Engineer: The target is an NAD(P)-binding protein from Dothideomycetes: MAPQTETAVITGGSSGMGLAVAQALAKRGGWKLHLLDLRPSLEEVKNSTFHKVNVTEYDSLAAVFQKAFDSDGRIDFVFGNAGIVERFNFYEAHPTGKPPSPPDLTVVDINLKAVIHTSWLAQHYFRQSKESTNKTLCLTASVGGLYRCQVSPSYCATKHGVVGLMRSIANYYYDDPDINARVNSINPGTVRTNLLDAAAWDSFDSDIFVPIEKIVSTVLMLIDGHDVDGSEVGGKPISNGASAHSNGHSGKKLNGKAVELSGTRHYYRDQPPFCDAQMAKTMGDTDRTTYAGS

The starting minibinder is: GAMEIEKEFIEKLKELLDMIKKAKPGSKEDRRILFREFDKLFRIFLEMIDRAFKELDDTEHSEIESFAHFNFWSLFNQIDKKSRMPQ

A model of the two together, with the target as the first chain:
């Protein structure tokens, strides 16, 4: 086995989940890490390069992908992780007599439009990464990509859009011999932070928080392509019929999975079943896998 | 630092949680009042995020943003649930 160094491109890489994944890859060794963010991390990340990028500026984003590829000759992992929360109260009343001003849709530009662009660019450089045998795109969605969230409708719409994008492109990216990349999403619940005093935590059940370590291990699992076996922190899904552990034992690598993180457990959330046989035929006729001749 | 920036938000959050506890179940009037206070808290949040972006590193800013967003999910659900309870 040649000890070739793999290359990662991580948006939102200077903080939060992006930084945590970057640190874990650096600790594992064998990675060159390109961290795309507005400001650099205060923490050192071994074998990394910071790139100042506003992900909503396509030409700047594209230039960094090209620079990373020119430097390393390959891109093996892309983490489309940059995102923000709702930036307006969706339910704010406005004076009558004229139309209200439009809401601030920066959340759409960052959480969805830029993620589409990141996936678009990832495809382009995966095709050129001839030496890479385990290419992966991982997108950060949310439980708000699976469930409604009344307080943050636009955020929720963007995260549902990310899941929809992931499910739509995953088979084509994996089945195309030149792209040959797996695509998944993480859908975390509430991630624990250290910013509140102890009194603020008293209002919440501590069991609802997702440790950052679980997010990191899940992303690494998706990079590696198979579920971890028999973990006490893994669990059976309550709904949707899919088992977290059955996919890891099927002999198929993880692709097209929306991975929900609840506390210390992860679950694979499949697309809903088609409503009837006619819809299954309709959607099957538009799916690349049905083009194989029956 | 980060504790100073989030202080006003946390104080108003605790005030709103107390108001939810004391609100009359199923009251449309109390629902209106609670969501008005929610809007005020959201405005404090926006100011807090703007300050955090300017004054804190990206890790601290990201953590404040995530925490506040989670609390908004919790608060909204509590107000909605209270307003739907039978009288």

Analyst: Every structure and binding effect here is a computed prediction, with no laboratory measurement behind it.

Engineer: True or false: the binder edits Phe38→Val, Glu65→Gln and Phe67→Met weaken binding relative to the starting design, our first reference.

Analyst: True, predicted binding weakens, so the reference stays. In it, binder Phe38 rests on target Val151, Phe67 on target Leu196, and Glu65 touches target Val85 while forming a salt bridge with target Arg87. The mutant has no reliable pose, so I can only infer that losing the rings, the charge or both is costly.

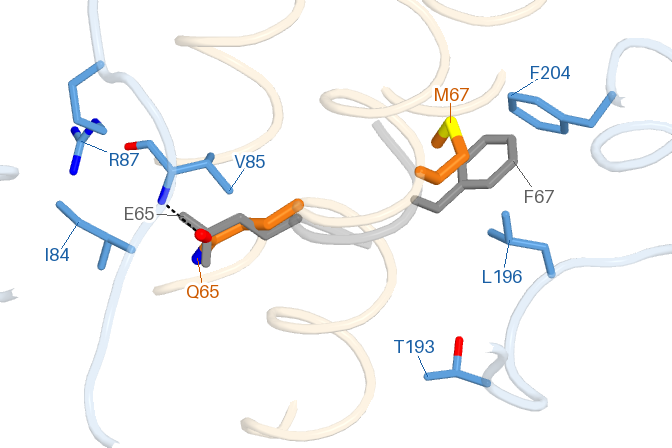
Phe67→Met and Glu65→Gln are shown with old side chains in gray, new ones in orange, and target residues including Val85, Arg87 and Leu196 in blue. In every panel, a dashed line is a polar contact in that particular model; the description keeps to bonds found in a majority of the models.

Engineer: I'm curious whether Leu56→Gly, in a binder loop, holds the target more firmly than the reference does.

Analyst: No, about as firmly in the prediction, and the reference stays. Leu56 has a backbone hydrogen bond with target Arg39, whereas glycine only grazes that residue. Two binder contacts also disappear elsewhere, while Phe67 gains one with target Leu195. The leucine appears dispensable.

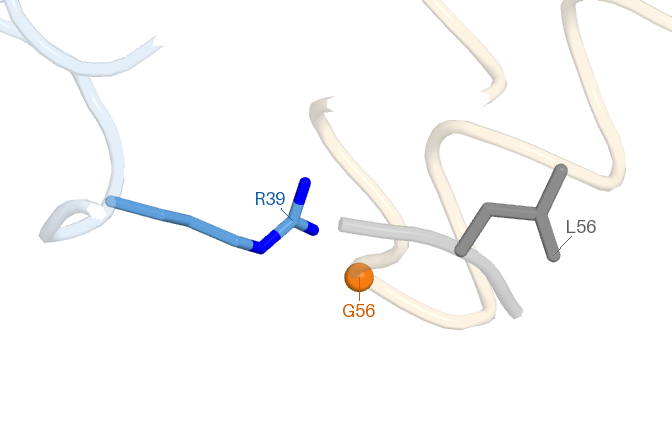
Leu56→Gly is shown beside target Arg39, with the old binder laid onto the new pose.

Engineer: Should Ile64→Glu, Phe67→Glu and Phe70→Ile, all in binder helix 3, go into affinity maturation?

Analyst: No; they are predicted to undermine binding. The original side chains cover target Leu195, Leu196, and a patch of Thr190, Phe204, Ile208 and Phe209, respectively. The mutant cannot be placed with confidence. Two carboxylates probably suit this greasy surface poorly, though shrinking binder position 70 could also contribute.

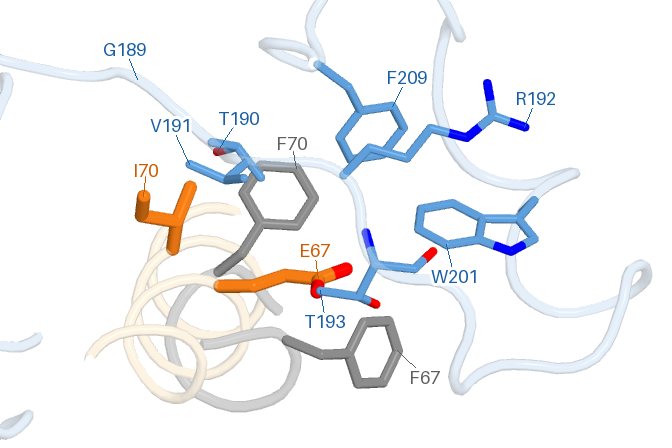
Phe67→Glu and Phe70→Ile are laid onto the earlier design's pose, near target Thr190, Trp201 and Phe209.

Engineer: Summarise the binding consequence of Phe42→Lys with Leu56→Ile.

Analyst: Reduced predicted binding, so neither is kept. Phe42, in binder helix 2, lies against target Phe88 and Asn89, and Leu56 has its backbone bond with target Arg39. The new contacts are uncertain. Since position 56 tolerates glycine, I suspect the exchange of an aromatic ring for a charged lysine.

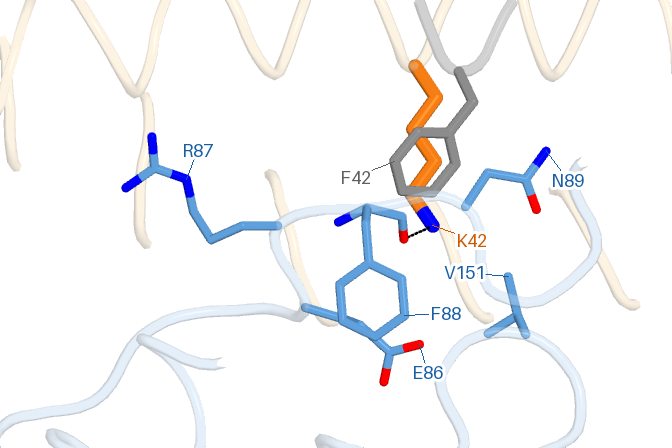
Phe42→Lys is shown with target Arg87, Phe88 and Asn89.

Engineer: True or false: Asp58→Pro, at the start of helix 3, makes this a weaker binder.

Analyst: False, it is predicted to bind far more strongly and becomes the reference. Asp58 has a salt bridge with target Arg39 and a backbone hydrogen bond with target Ser15, but sits near the target's negative Asp37. Proline gives up both bonds and nestles against target Ser14 and Arg39. Relief of charge repulsion plausibly helps, and proline's rigid ring often suits a helix's first turn.

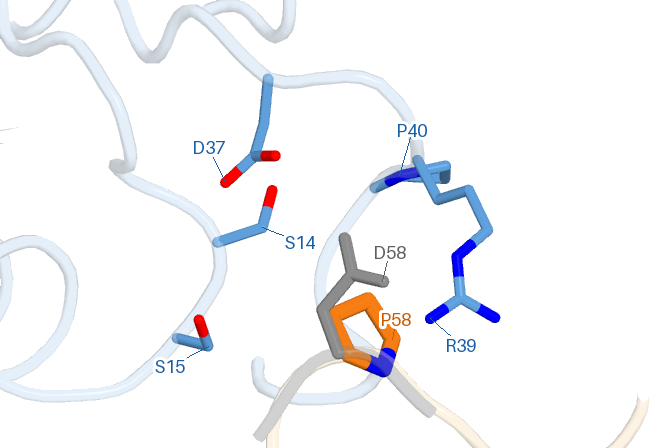
Asp58→Pro is shown among target Ser14, Ser15, Asp37 and Arg39.

Engineer: I'd like your view on whether Asp57→Ser with Phe72→Met gives a firmer hold than this reference.

Analyst: Yes, firmer as modelled, and both are carried forward. Binder loop residue 57 touches target Leu42 either way, and residue 72 in helix 3 still only brushes target Val151. Elsewhere, binder Asp39 is no longer close to the like-charged target Glu92, and two packing contacts vanish. The contacts don't clearly explain the gain, and neither edit can claim it alone.

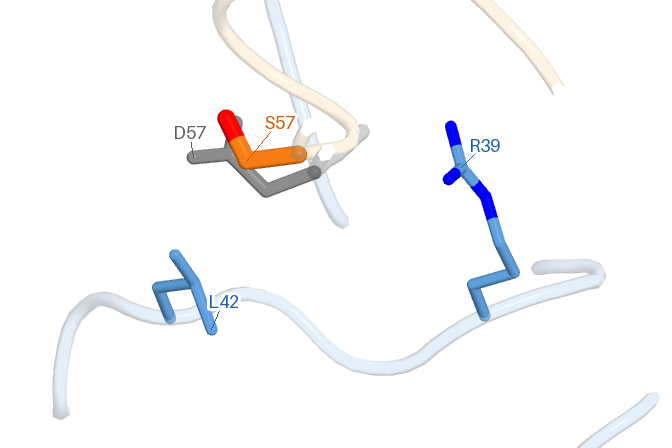
Asp57→Ser is shown beside target Arg39 and Leu42.

Engineer: Does Leu13→Thr, in binder helix 1, belong in affinity maturation?

Analyst: It is optional; predicted binding seems unaffected, and the reference keeps leucine. Neither side chain makes a lasting contact with the target, which may be why a smaller, more polar residue matters little.

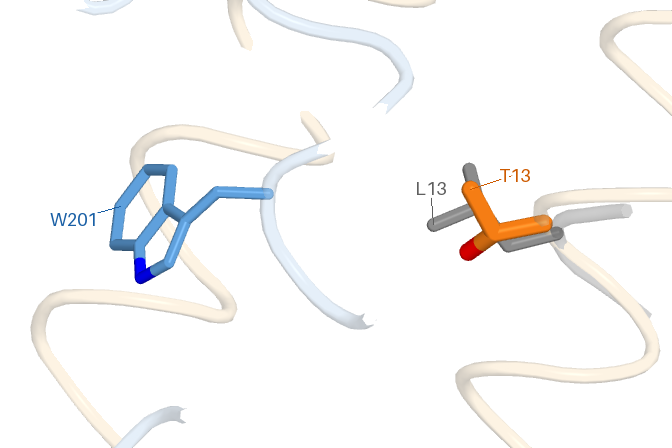
Leu13→Thr is shown with target Trp201.

Engineer: Sum up what Arg43→Asn and Ala52→Gln, both in binder helix 2, do to binding.

Analyst: They reduce it in the prediction and are dropped. Arg43 forms a salt bridge with target Glu92, which the shorter, neutral asparagine loses. Ala52 skims target Arg39, and glutamine finds no steady partner. The lost bridge is the likelier cause, and new contacts elsewhere with target Leu195 and Ala200 apparently don't compensate.

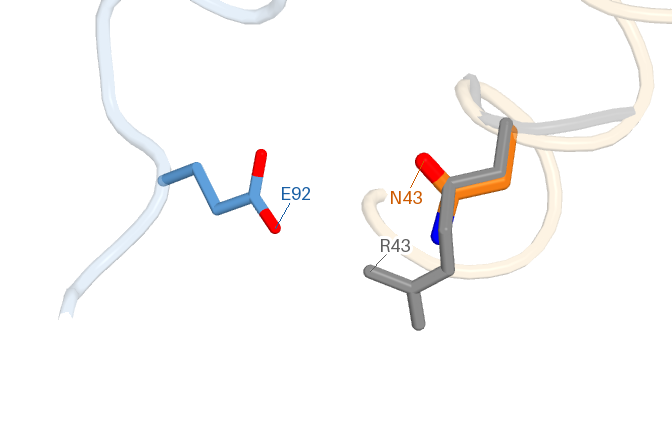
Arg43→Asn is shown with target Glu92.

Engineer: True or false: His69→Met, in binder helix 3, weakens binding.

Analyst: False; computed binding barely shifts, and histidine stays. It sits against target Val85 and Tyr155 and hydrogen-bonds to target Ser152. Methionine touches target Val85 and Val151, while binder Phe67 picks up target Ala200. Either the hydrogen bond is worth little or nonpolar packing replaces it.

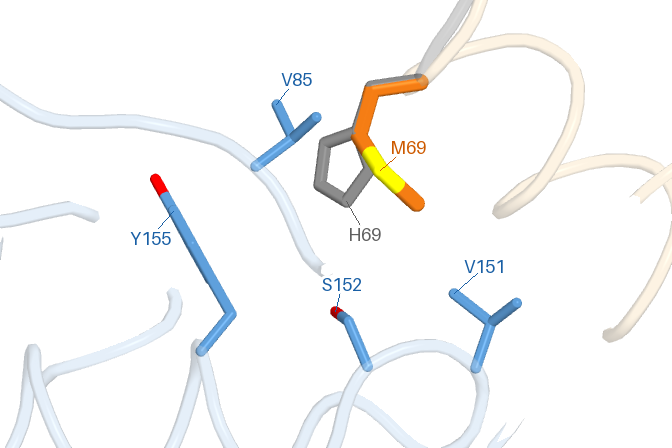
His69→Met is shown among target Val85, Val151, Ser152 and Tyr155.

Engineer: I wonder whether Phe53→Glu with His69→Ser leaves the target more firmly bound.

Analyst: No, the modelled grip is about the same, so the reference stands. In binder helix 2, Glu53 loses the ring's packing against target Leu38 and Arg39 but keeps the backbone hydrogen bond with the latter. Binder Ser69 retains only target Val85. Neither original ring seems essential.

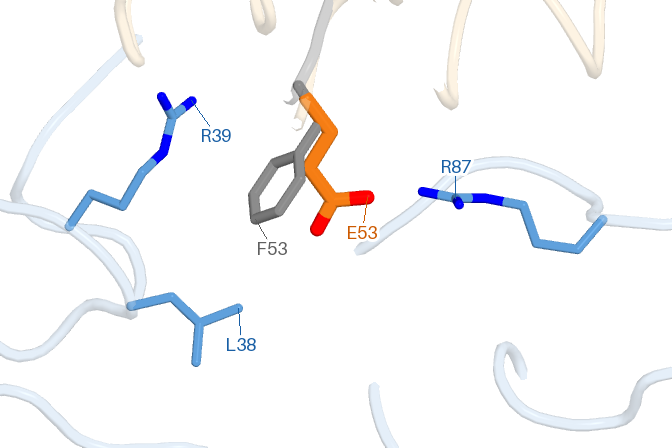
Phe53→Glu is shown with target Leu38, Arg39 and Arg87.

Engineer: Should we take Arg43→Tyr, Phe67→Val and Phe76→Ile into affinity maturation?

Analyst: No; they are expected to undermine binding severely. In the reference, binder Arg43 pairs with target Glu92, Phe67 leans on target Trp201, and Phe76 in helix 3 covers target Tyr91, Gln150 and Val151. No trustworthy pose emerges for the mutant. It removes a charge and swaps two rings for smaller, beta-branched side chains that favor helices less, any of which could hurt.

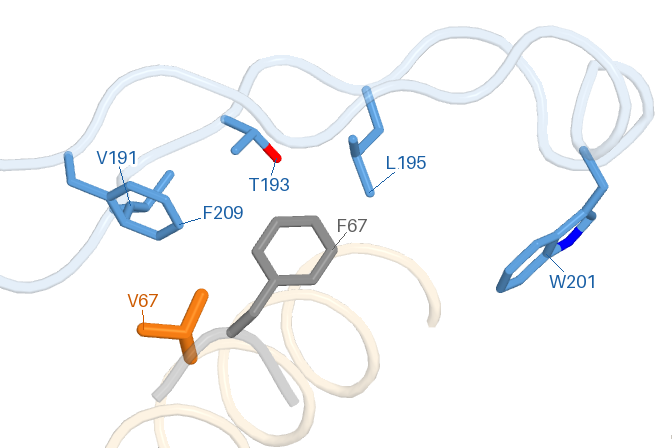
Phe67→Val is shown near target Leu195, Trp201 and Phe209.

Engineer: What is the binding consequence of Glu6→Ile, Phe42→Gln and Glu63→Tyr?

Analyst: Reduced predicted binding, so none is kept. Position 6 in binder helix 1 loses target Leu195. Binder Gln42 hydrogen-bonds to target Asn89 but lets go of target Phe88. In binder helix 3, Glu63 touches only target Thr193, whereas tyrosine adds target Leu195, Leu196 and Trp201, hydrogen-bonding to the last. Those gains may be outweighed by the loss of the binder's Phe42 ring, though the edits aren't separated.

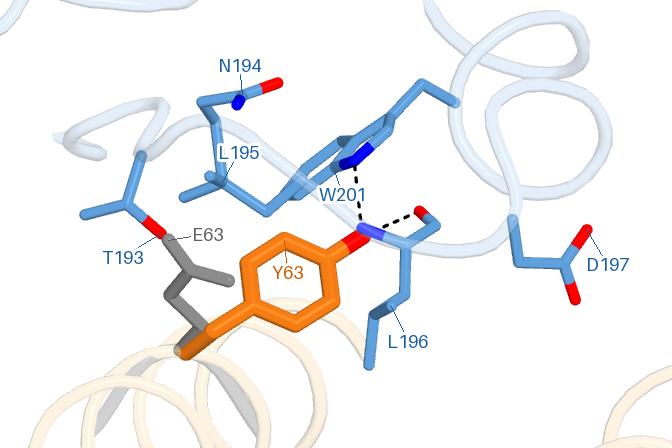
Glu63→Tyr is shown among target Thr193, Leu195, Leu196 and Trp201.

Engineer: True or false: Glu6→Leu, Leu13→Thr and Phe38→His together make a weaker binder.

Analyst: False, predicted binding strengthens, and all three enter the reference. Binder position 6 trades packing against target Leu195 for a faint touch on Leu196, and position 13 still has no steady contact. In binder helix 2, His38 scarcely reaches target Val151, where phenylalanine rested. Binder Phe67 gains target Ala200, but the contacts offer little explanation. Since Leu13→Thr alone is neutral, the other edits are likelier contributors.

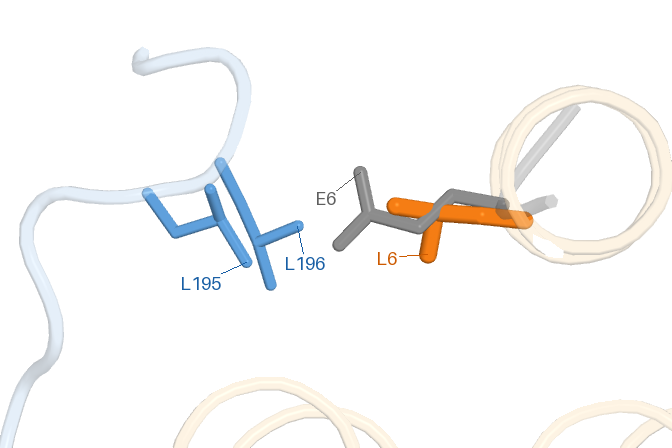
Glu6→Leu is shown beside target Leu195 and Leu196.

Engineer: I'm curious whether Phe53→Glu on its own binds the target more firmly than the new reference.

Analyst: No, just about as firmly by prediction, and phenylalanine stays. Packing against target Leu38 and Arg39 again goes while the backbone hydrogen bond survives. That bond needs no particular side chain, which may explain the tolerance.

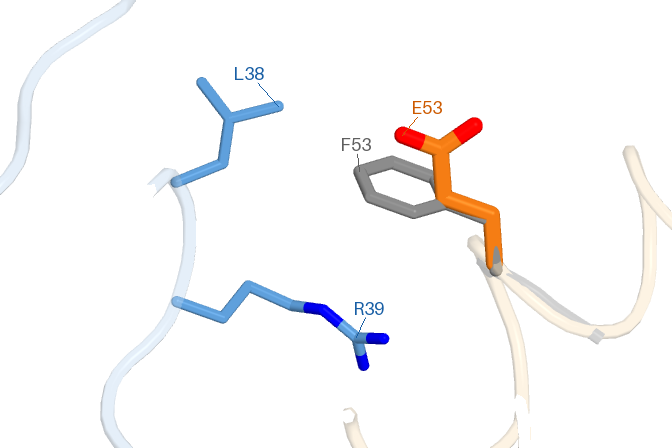
Phe53→Glu is shown beside target Leu38 and Arg39.

Engineer: Should Phe42→Ser, Pro58→Trp and Glu63→Trp go into affinity maturation?

Analyst: No; modelled binding falls sharply. Binder Ser42 keeps target Asn89 but loses Phe88. Binder Trp58 extends proline's footprint to target Ser15, Asp37 and Leu38, hydrogen-bonding to Asp37. Binder Trp63 keeps target Thr193 and Leu195 and adds Gly16 and Val191. Meanwhile, binder Phe53 and Ser57 lose their packing against target Arg39 and Leu42, respectively. The bulky rings may displace their neighbours, compounding the loss at position 42.

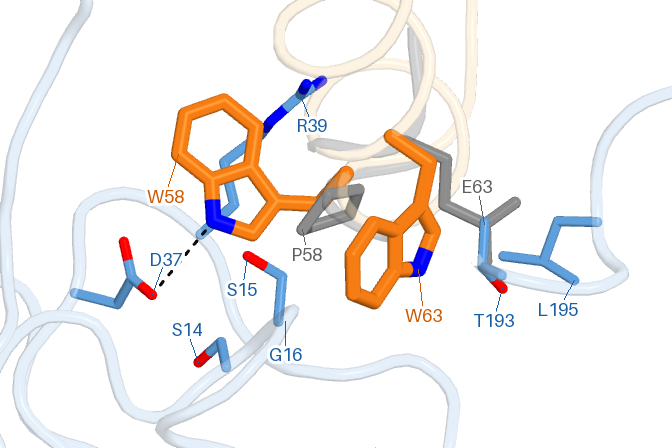
Pro58→Trp and Glu63→Trp are shown with target Ser14, Asp37, Arg39, Thr193 and Leu195.

Engineer: Summarise the effect of Leu46→Gly, in binder helix 2, on binding.

Analyst: Essentially unaltered in the prediction, so the reference stays. Leucine lies against target Arg87, while glycine has no stable contact. That arginine switches its salt bridge from binder Glu65 to binder Asp50, which may cushion the loss.

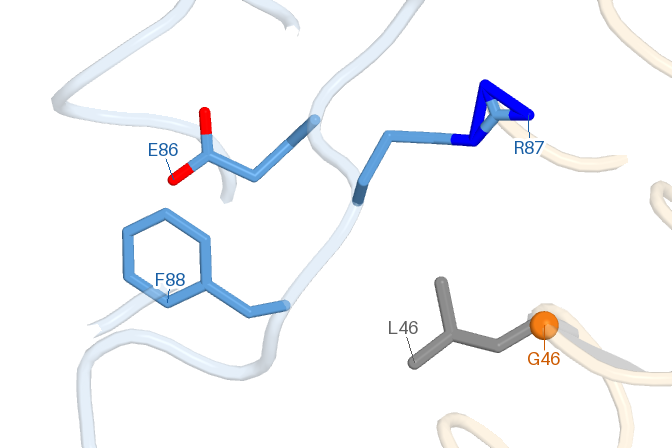
Leu46→Gly is shown with target Glu86, Arg87 and Phe88.

Engineer: Which design ranks best overall?

Analyst: The one carrying Glu6→Leu, Leu13→Thr, Phe38→His, Asp57→Ser, Asp58→Pro and Phe72→Met. Its interface is confidently modelled, and it is predicted to bind far better than the start. Its sequence is: GAMEILKEFIEKTKELLDMIKKAKPGSKEDRRILFREHDKLFRIFLEMIDRAFKELSPTEHSEIESFAHFNMWSLFNQIDKKSRMPQ

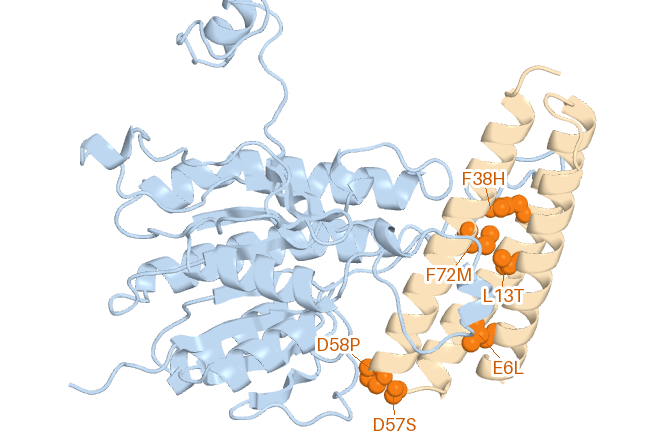
The whole final complex is shown with the target pale blue, the binder pale orange and the side chains that differ from the start as orange spheres.

Engineer: What does this target want from a binder?

Analyst: The predictions most clearly favor proline at binder position 58, compact and uncharged beside target Ser14, Asp37 and Arg39. They also favor binder Phe42 against target Phe88, Arg43 paired with target Glu92, Phe67 and Phe70 on the target's hydrophobic stretch from Leu196 to Phe209, and Phe76 by target Tyr91 and Val151. Those preferences are less certain because they come from combined edits.

Binder positions 13, 46, 53, 56 and 69 tolerate the substitutions tried. The predictions argue against negative charge beside target Asp37 or on the hydrophobic stretch, polar replacements for binder Phe42, and possibly bulky rings at binder positions 58 and 63, where extra contacts come in mutants with weaker predicted binding.